Q: The target is Nudix hydrolase 1 from Chlamydiota: MRKSNSFHSQNPIETTIIFMHNSPFWRKGMGTIQDKPKPSVGVGIVVVKDGKVLLGNRKGAHGSGEWSFAGGHLEFGEDVKECALRELSEETGLKALSVQMGPWVNDVIEENKHYVTLFVFVNEFEGSPQLLEPDKCEGWEWFDWHSLPSPLFTPILSLIKKISIEKLSITPSFNEVIRML

The starting minibinder is: DLEERILELWRALGPIEKAIEDVMKKLKSGKASKKERKELKKELKKLVIQYIRTVAKIDITYNKFKAQQ

Modelled complex:
């Protein structure tokens, strides 16, 4: 069972850099300016089978050539789990039988790219991955969870860092490991 | 390349996790002698320290990667 909020703070350096770029509060004042950029919110779908995860090689303008999970933008009014089911089906034809909410990551990349990615995990599904959107992806492959390809779409590196920290308290259970020491 | 380093460290976590799971299964089985339990706990401590060190390296390397973005 995963604790949801105390391990997931952003690193201090990243927070400091964001503050410096927004100092002295002028992004708040500039928020009355109609062209203020906003973060993109996406859903990343981590499909797991036999210790492997499903990744596709991205195609097109955004992140072309990078490996990524299935996923897409969260649409206005859309539930996160519903978005995951829709995007997974549209891109791969897989029908998820279970969806578990995972961590989220916040990526400010360069001065003009800001992504919040909500990850979900799918470990029960029907079908085999199909390339249903060939203009957006070169194909789907299964990779060992600890032997991922390079280069990765940046939010996945953020996920790896966050999950690594979370494992200190989950697998094995932090309390269980302490009891055995 | 910092991304490659992160992925290398992530890869190293897999075998450590497996080894920890194996030791924990032996300790939970109730089949280990008193001496065997003592040795298993020594091994578990070593594995946990190695795991924590590897995670710390991922965090440090990731922070360097982000600073270069």

A: All structures and binding changes here are computed predictions, not measurements.

Q: What do the binder mutations Lys34Gly and Phe65Trp do?

A: Predicted affinity is far lower. Lys34 has no lasting target contact, while Phe65 rests on the target's Leu157. The variant has no reliable pose, so contacts cannot explain the loss.

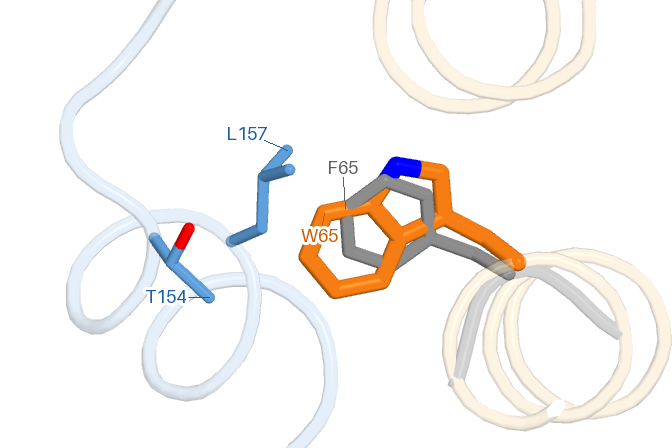
Phe65Trp overlaid on the earlier pose near target Thr154 and Leu157, with the old side chain gray, the new orange and target residues blue. Only one of the repeated predictions is pictured each time, with dashes for its possible hydrogen bonds; the discussion ignores those that don't recur across predictions.

Q: What about Leu13Tyr, Met24Phe, Tyr51Arg and Gln69Arg?

A: They bring a large predicted loss. Leu13 and Gln69 only graze the target, but Met24 meets its Glu176 and Met180, and Tyr51 its Lys167 and Leu168. Arginine might be unwelcome beside that lysine and leucine, though no dependable pose shows this.

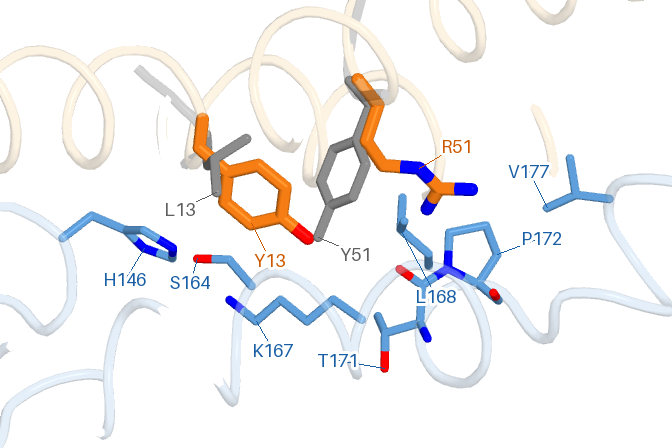
Tyr51Arg and Leu13Tyr overlaid on the earlier pose near target Ser164, Lys167 and Leu168.

Q: And Tyr51Asn with Asp59Glu?

A: The pair is predicted to impair binding severely. Asn51 offers less nonpolar surface to the target's Leu168, and Glu59 lengthens the acid that forms a salt bridge with its Lys161. Either could matter; the new pose is uncertain.

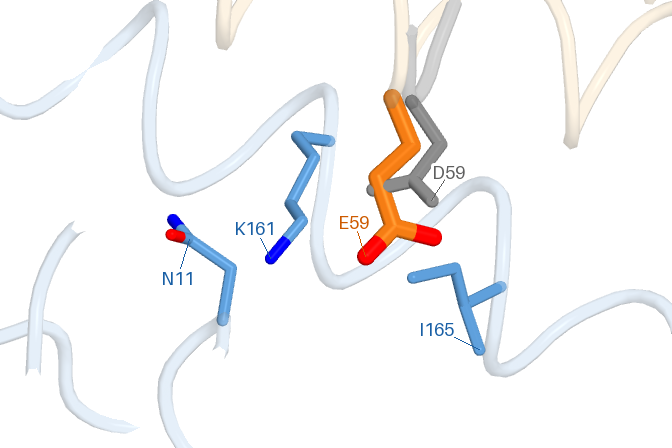
Asp59Glu overlaid on the earlier pose near target Lys161 and Ile165.

Q: How do Glu4Gln and Ile58Leu fare?

A: Predicted affinity is higher, making this the best design so far. On the binder's first helix, Gln4 hydrogen-bonds to the target's Ser150, where Glu4 had no stable contact. On the second, Leu58 lies against the target's Lys161, as isoleucine did. The new bond may help, but this trial cannot separate the mutations.

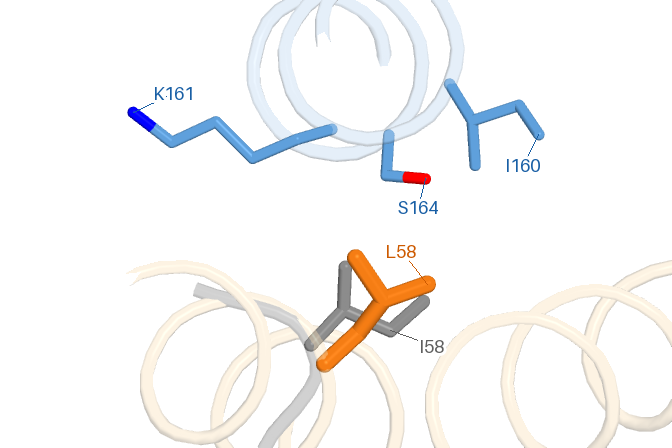
Ile58Leu with target Ile160, Lys161 and Ser164.

Q: What happens with Lys45Phe and Asp59Tyr?

A: Predicted affinity falls sharply. Lys45 leans on the target's Leu181, and Asp59 pairs with its Lys161 and touches its Ile165. Tyrosine cannot keep that salt bridge, a plausible cost, although the variant cannot be placed with confidence.

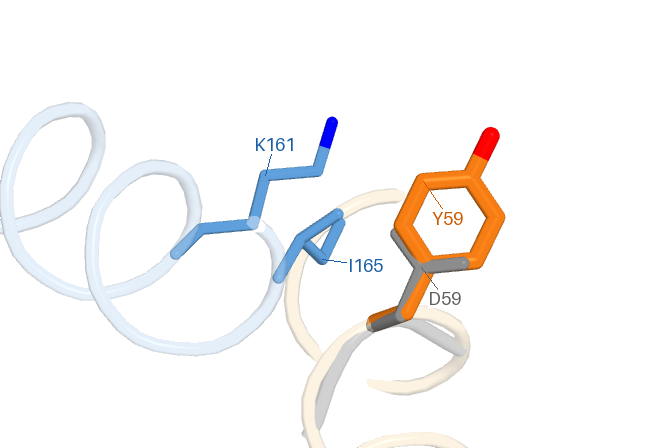
Asp59Tyr overlaid on the earlier pose near target Lys161 and Ile165.

Q: And Glu3Gln with Arg11Lys?

A: A predicted gain makes this the best design so far. Gln3 keeps glutamate's hydrogen bonds to the target's Ser150 and Leu152 backbone, and adds packing against that leucine. Lys11 touches the target's His146 as arginine did, and binder Val48 now reaches target Val177. Slightly closer packing may be responsible.

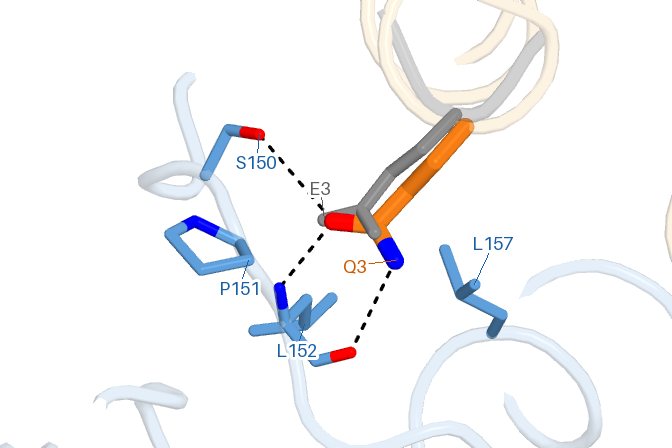
Glu3Gln with target Ser150, Pro151, Leu152 and Leu157.

Q: What follows from Leu13Arg, Leu44Met, Asn63Glu and Gln69Ala?

A: Predicted affinity is lower. Arg13 gains a hydrogen bond to the target's His146, Glu63 gains a salt bridge to its Lys161, and Met44 keeps leucine's contact with its Val177. Ala69 loses contact with target Ile109. These changes do not clearly explain the result; extra polar bonds are no guarantee.

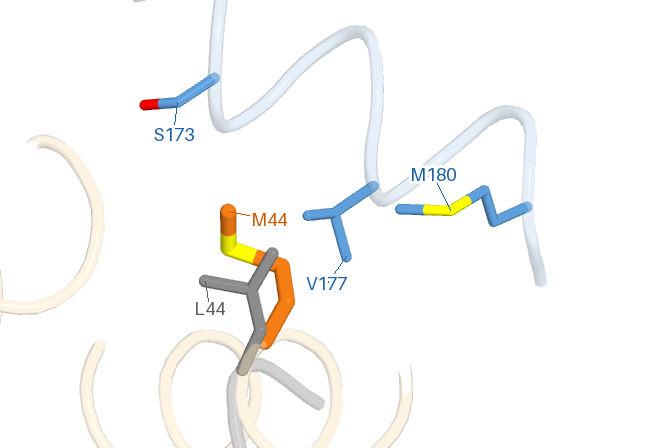
Leu44Met with target Ser173, Val177 and Met180.

Q: How about Gln3Glu, Leu13Glu, Tyr51Leu and Tyr62Asn?

A: They are predicted to improve binding, giving a new best design so far. Glu13 hydrogen-bonds to the target's Ser164, which leucine only brushed. Leu51 keeps the nonpolar contact with target Leu168. Asn62 trades tyrosine's hydrogen bond to target Ser158 for one to the target's Leu157 backbone, and position 3 returns to glutamate with its hydrogen bonds intact.

Binder Trp10 and Leu58 also close on target Ser164, while Lys11, Met24 and Leu44 lose contacts. No single mutation can take the credit.

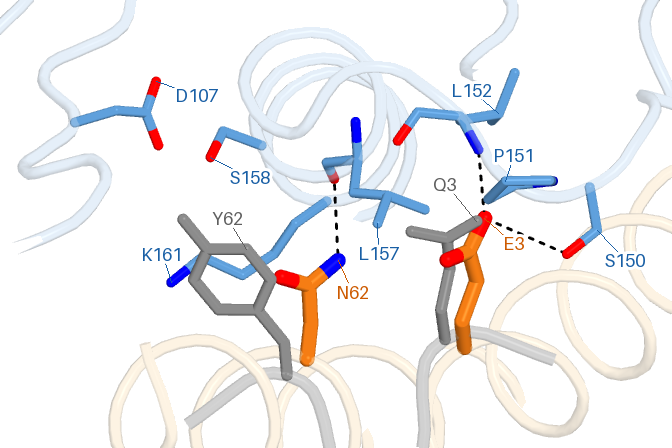
Gln3Glu and Tyr62Asn with target Ser150, Leu152, Leu157, Ser158 and Lys161.

Q: What do Glu17Gly and Ile52Leu do?

A: The predicted loss is large. Glu17 lies along the target's Lys167, and Ile52 against its Leu168 and Phe174. Glycine removes a side chain and can loosen a helix, while leucine reshapes a hydrophobic contact. Without a trustworthy pose, both explanations remain guesses.

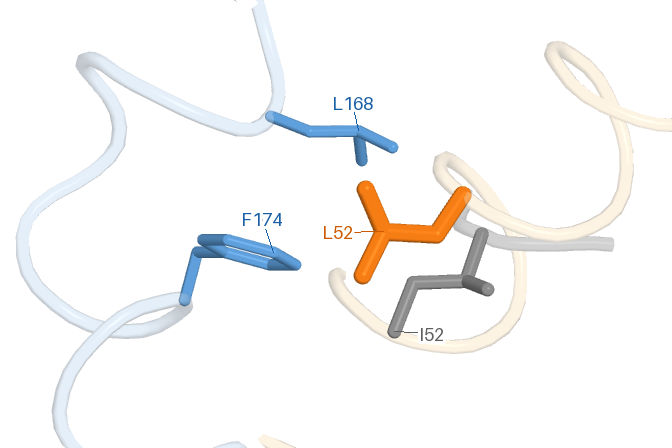
Ile52Leu overlaid on the earlier pose near target Leu168 and Phe174.

Q: And Glu13Leu with Leu58Ile?

A: These reversions are predicted to impair binding. Leu13 cannot make glutamate's hydrogen bond to the target's Ser164. Ile58 touches that serine but loses the target's Ile160 and Lys161, perhaps because branching near the backbone fits less well. Binder Trp10 also shifts its contacts, so the cause may be shared.

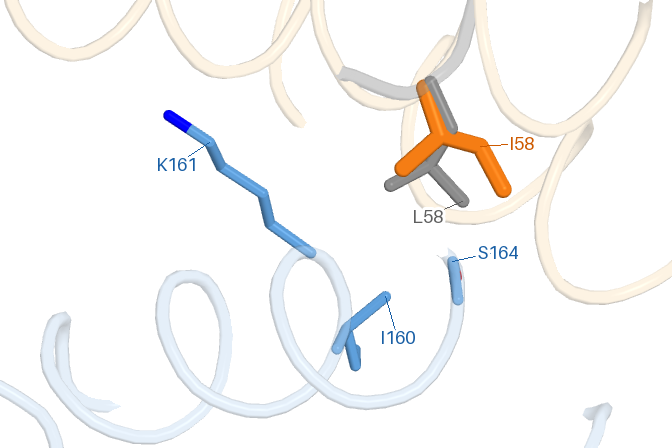
Leu58Ile with target Ile160, Lys161 and Ser164.

Q: What about Lys26Glu, Leu58Ile, Ile60Lys and Asn62Tyr?

A: Predicted affinity is much lower. Positions 26 and 60 make no steady target contact before or after. Ile58 retains the target's Lys161 but loses its Ile160 and Ser164, and Tyr62 bonds to its Ser158 instead of its Leu157 backbone. The binder shifts, and its Trp10, Val48 and Asn63 lose contacts, suggesting a poorer overall fit.

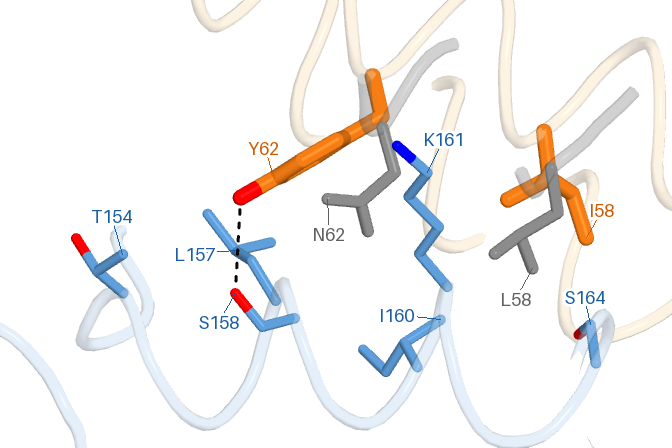
Asn62Tyr and Leu58Ile with target Leu157, Ser158, Ile160, Lys161 and Ser164.

Q: How do Lys11Pro and Gly14Ala fare?

A: Predicted affinity drops steeply. Both original residues only skim the target's His146, and no reliable new pose emerges. Proline may disrupt the first helix right beside binder Trp10, or alanine may crowd the target.

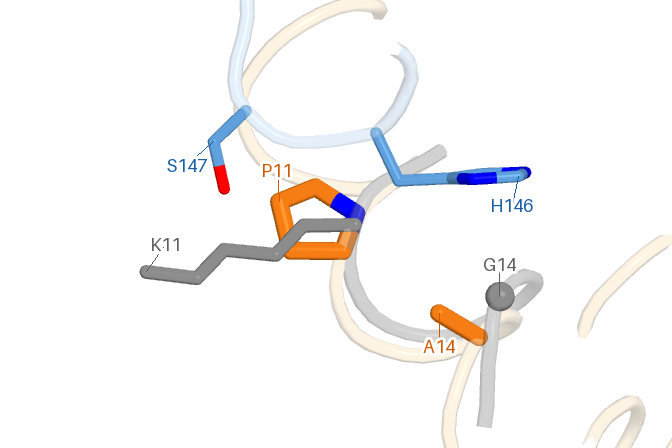
Lys11Pro and Gly14Ala overlaid on the earlier pose near target His146 and Ser147.

Q: And Leu7Phe with Gln69Asn?

A: There is a large predicted loss. Leu7 sits against the target's Ser150, while Gln69 scarcely reaches its Thr154. A rigid ring may be too bulky beside the Ser150 loop, but the variant's pose is too uncertain to tell.

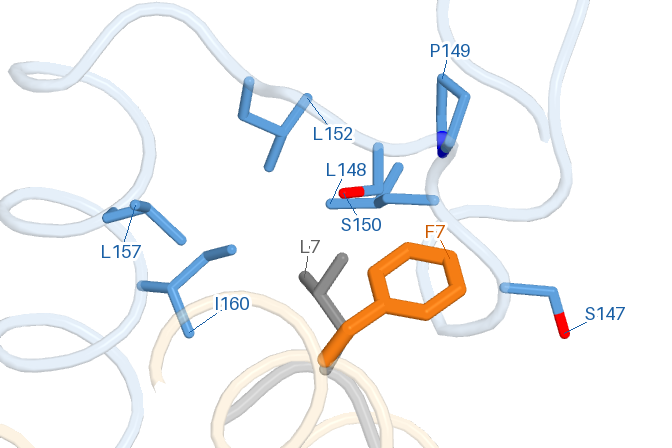
Leu7Phe overlaid on the earlier pose near target Leu148, Ser150 and Leu152.

Q: What happens with Leu44Ser and Val55Tyr?

A: They are predicted to impair binding greatly. Ser44 gives up leucine's contact with the target's Ser173. Val55 nestles among the target's Ser164, Ile165 and Leu168; tyrosine loses Ile165, and binder Glu13, Leu51 and Leu58 also lose packing. The larger ring may be pushing its neighbours off the target.

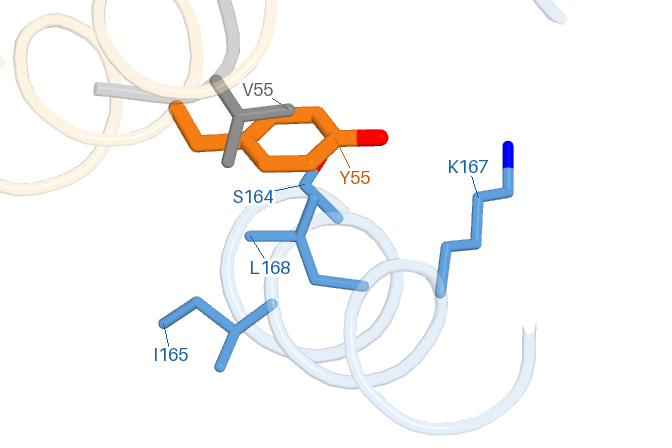
Val55Tyr with target Ser164, Ile165 and Leu168.

Q: And Leu51Gln with Val55Thr?

A: Predicted affinity is far lower. Both original side chains cover the target's Leu168, and both replacements add polar groups. Burying those would probably be costly, though no convincing pose supports the idea.

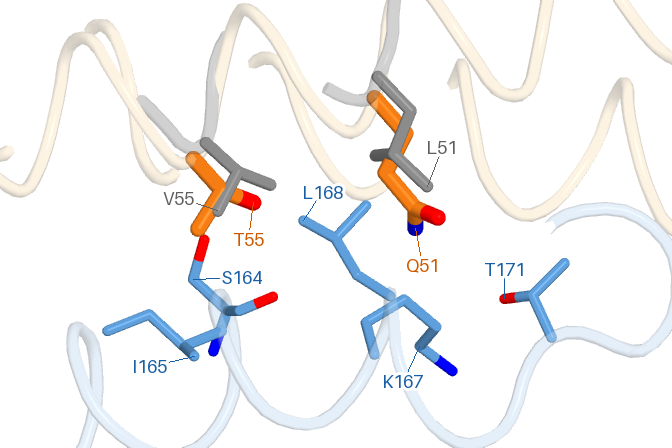
Val55Thr and Leu51Gln overlaid on the earlier pose near target Ser164, Ile165 and Leu168.

Q: Which design is best overall?

A: The one carrying Glu4Gln, Arg11Lys, Leu13Glu, Tyr51Leu, Ile58Leu and Tyr62Asn, with a confidently modelled interface and predicted affinity far above the start: DLEQRILELWKAEGPIEKAIEDVMKKLKSGKASKKERKELKKELKKLVIQLIRTVAKLDITNNKFKAQQ

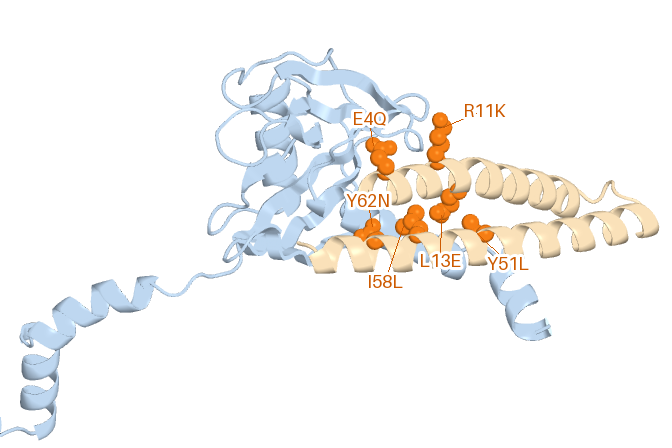
The final complex, with the target pale blue, the binder pale orange and side chains that differ from the start as orange spheres.

Q: What does this target want from a binder?

A: The predictions favor compact hydrophobic side chains on the second helix: Leu51, Ile52 and Val55 around the target's Leu168, and Leu58 against its Ile160, Lys161 and Ser164. On the first helix, Trp10 packs among the target's Trp145, His146, Leu148 and Ile160, and hydrogen-bonds to the Trp145 backbone.

Polar partners surround this core. Binder Glu3 and Gln4 bond to target Ser150, Glu13 to target Ser164, and Asn62 to the target's Leu157 backbone. Binder Asp59 and Lys66 form salt bridges with target Lys161 and Asp107, respectively.

The predictions argue against polar replacements at binder positions 51 and 55, aromatic rings at 7, 55 and 59, and proline or glycine substitutions in the first helix. Because mutations always came in groups, each of these preferences remains an inference.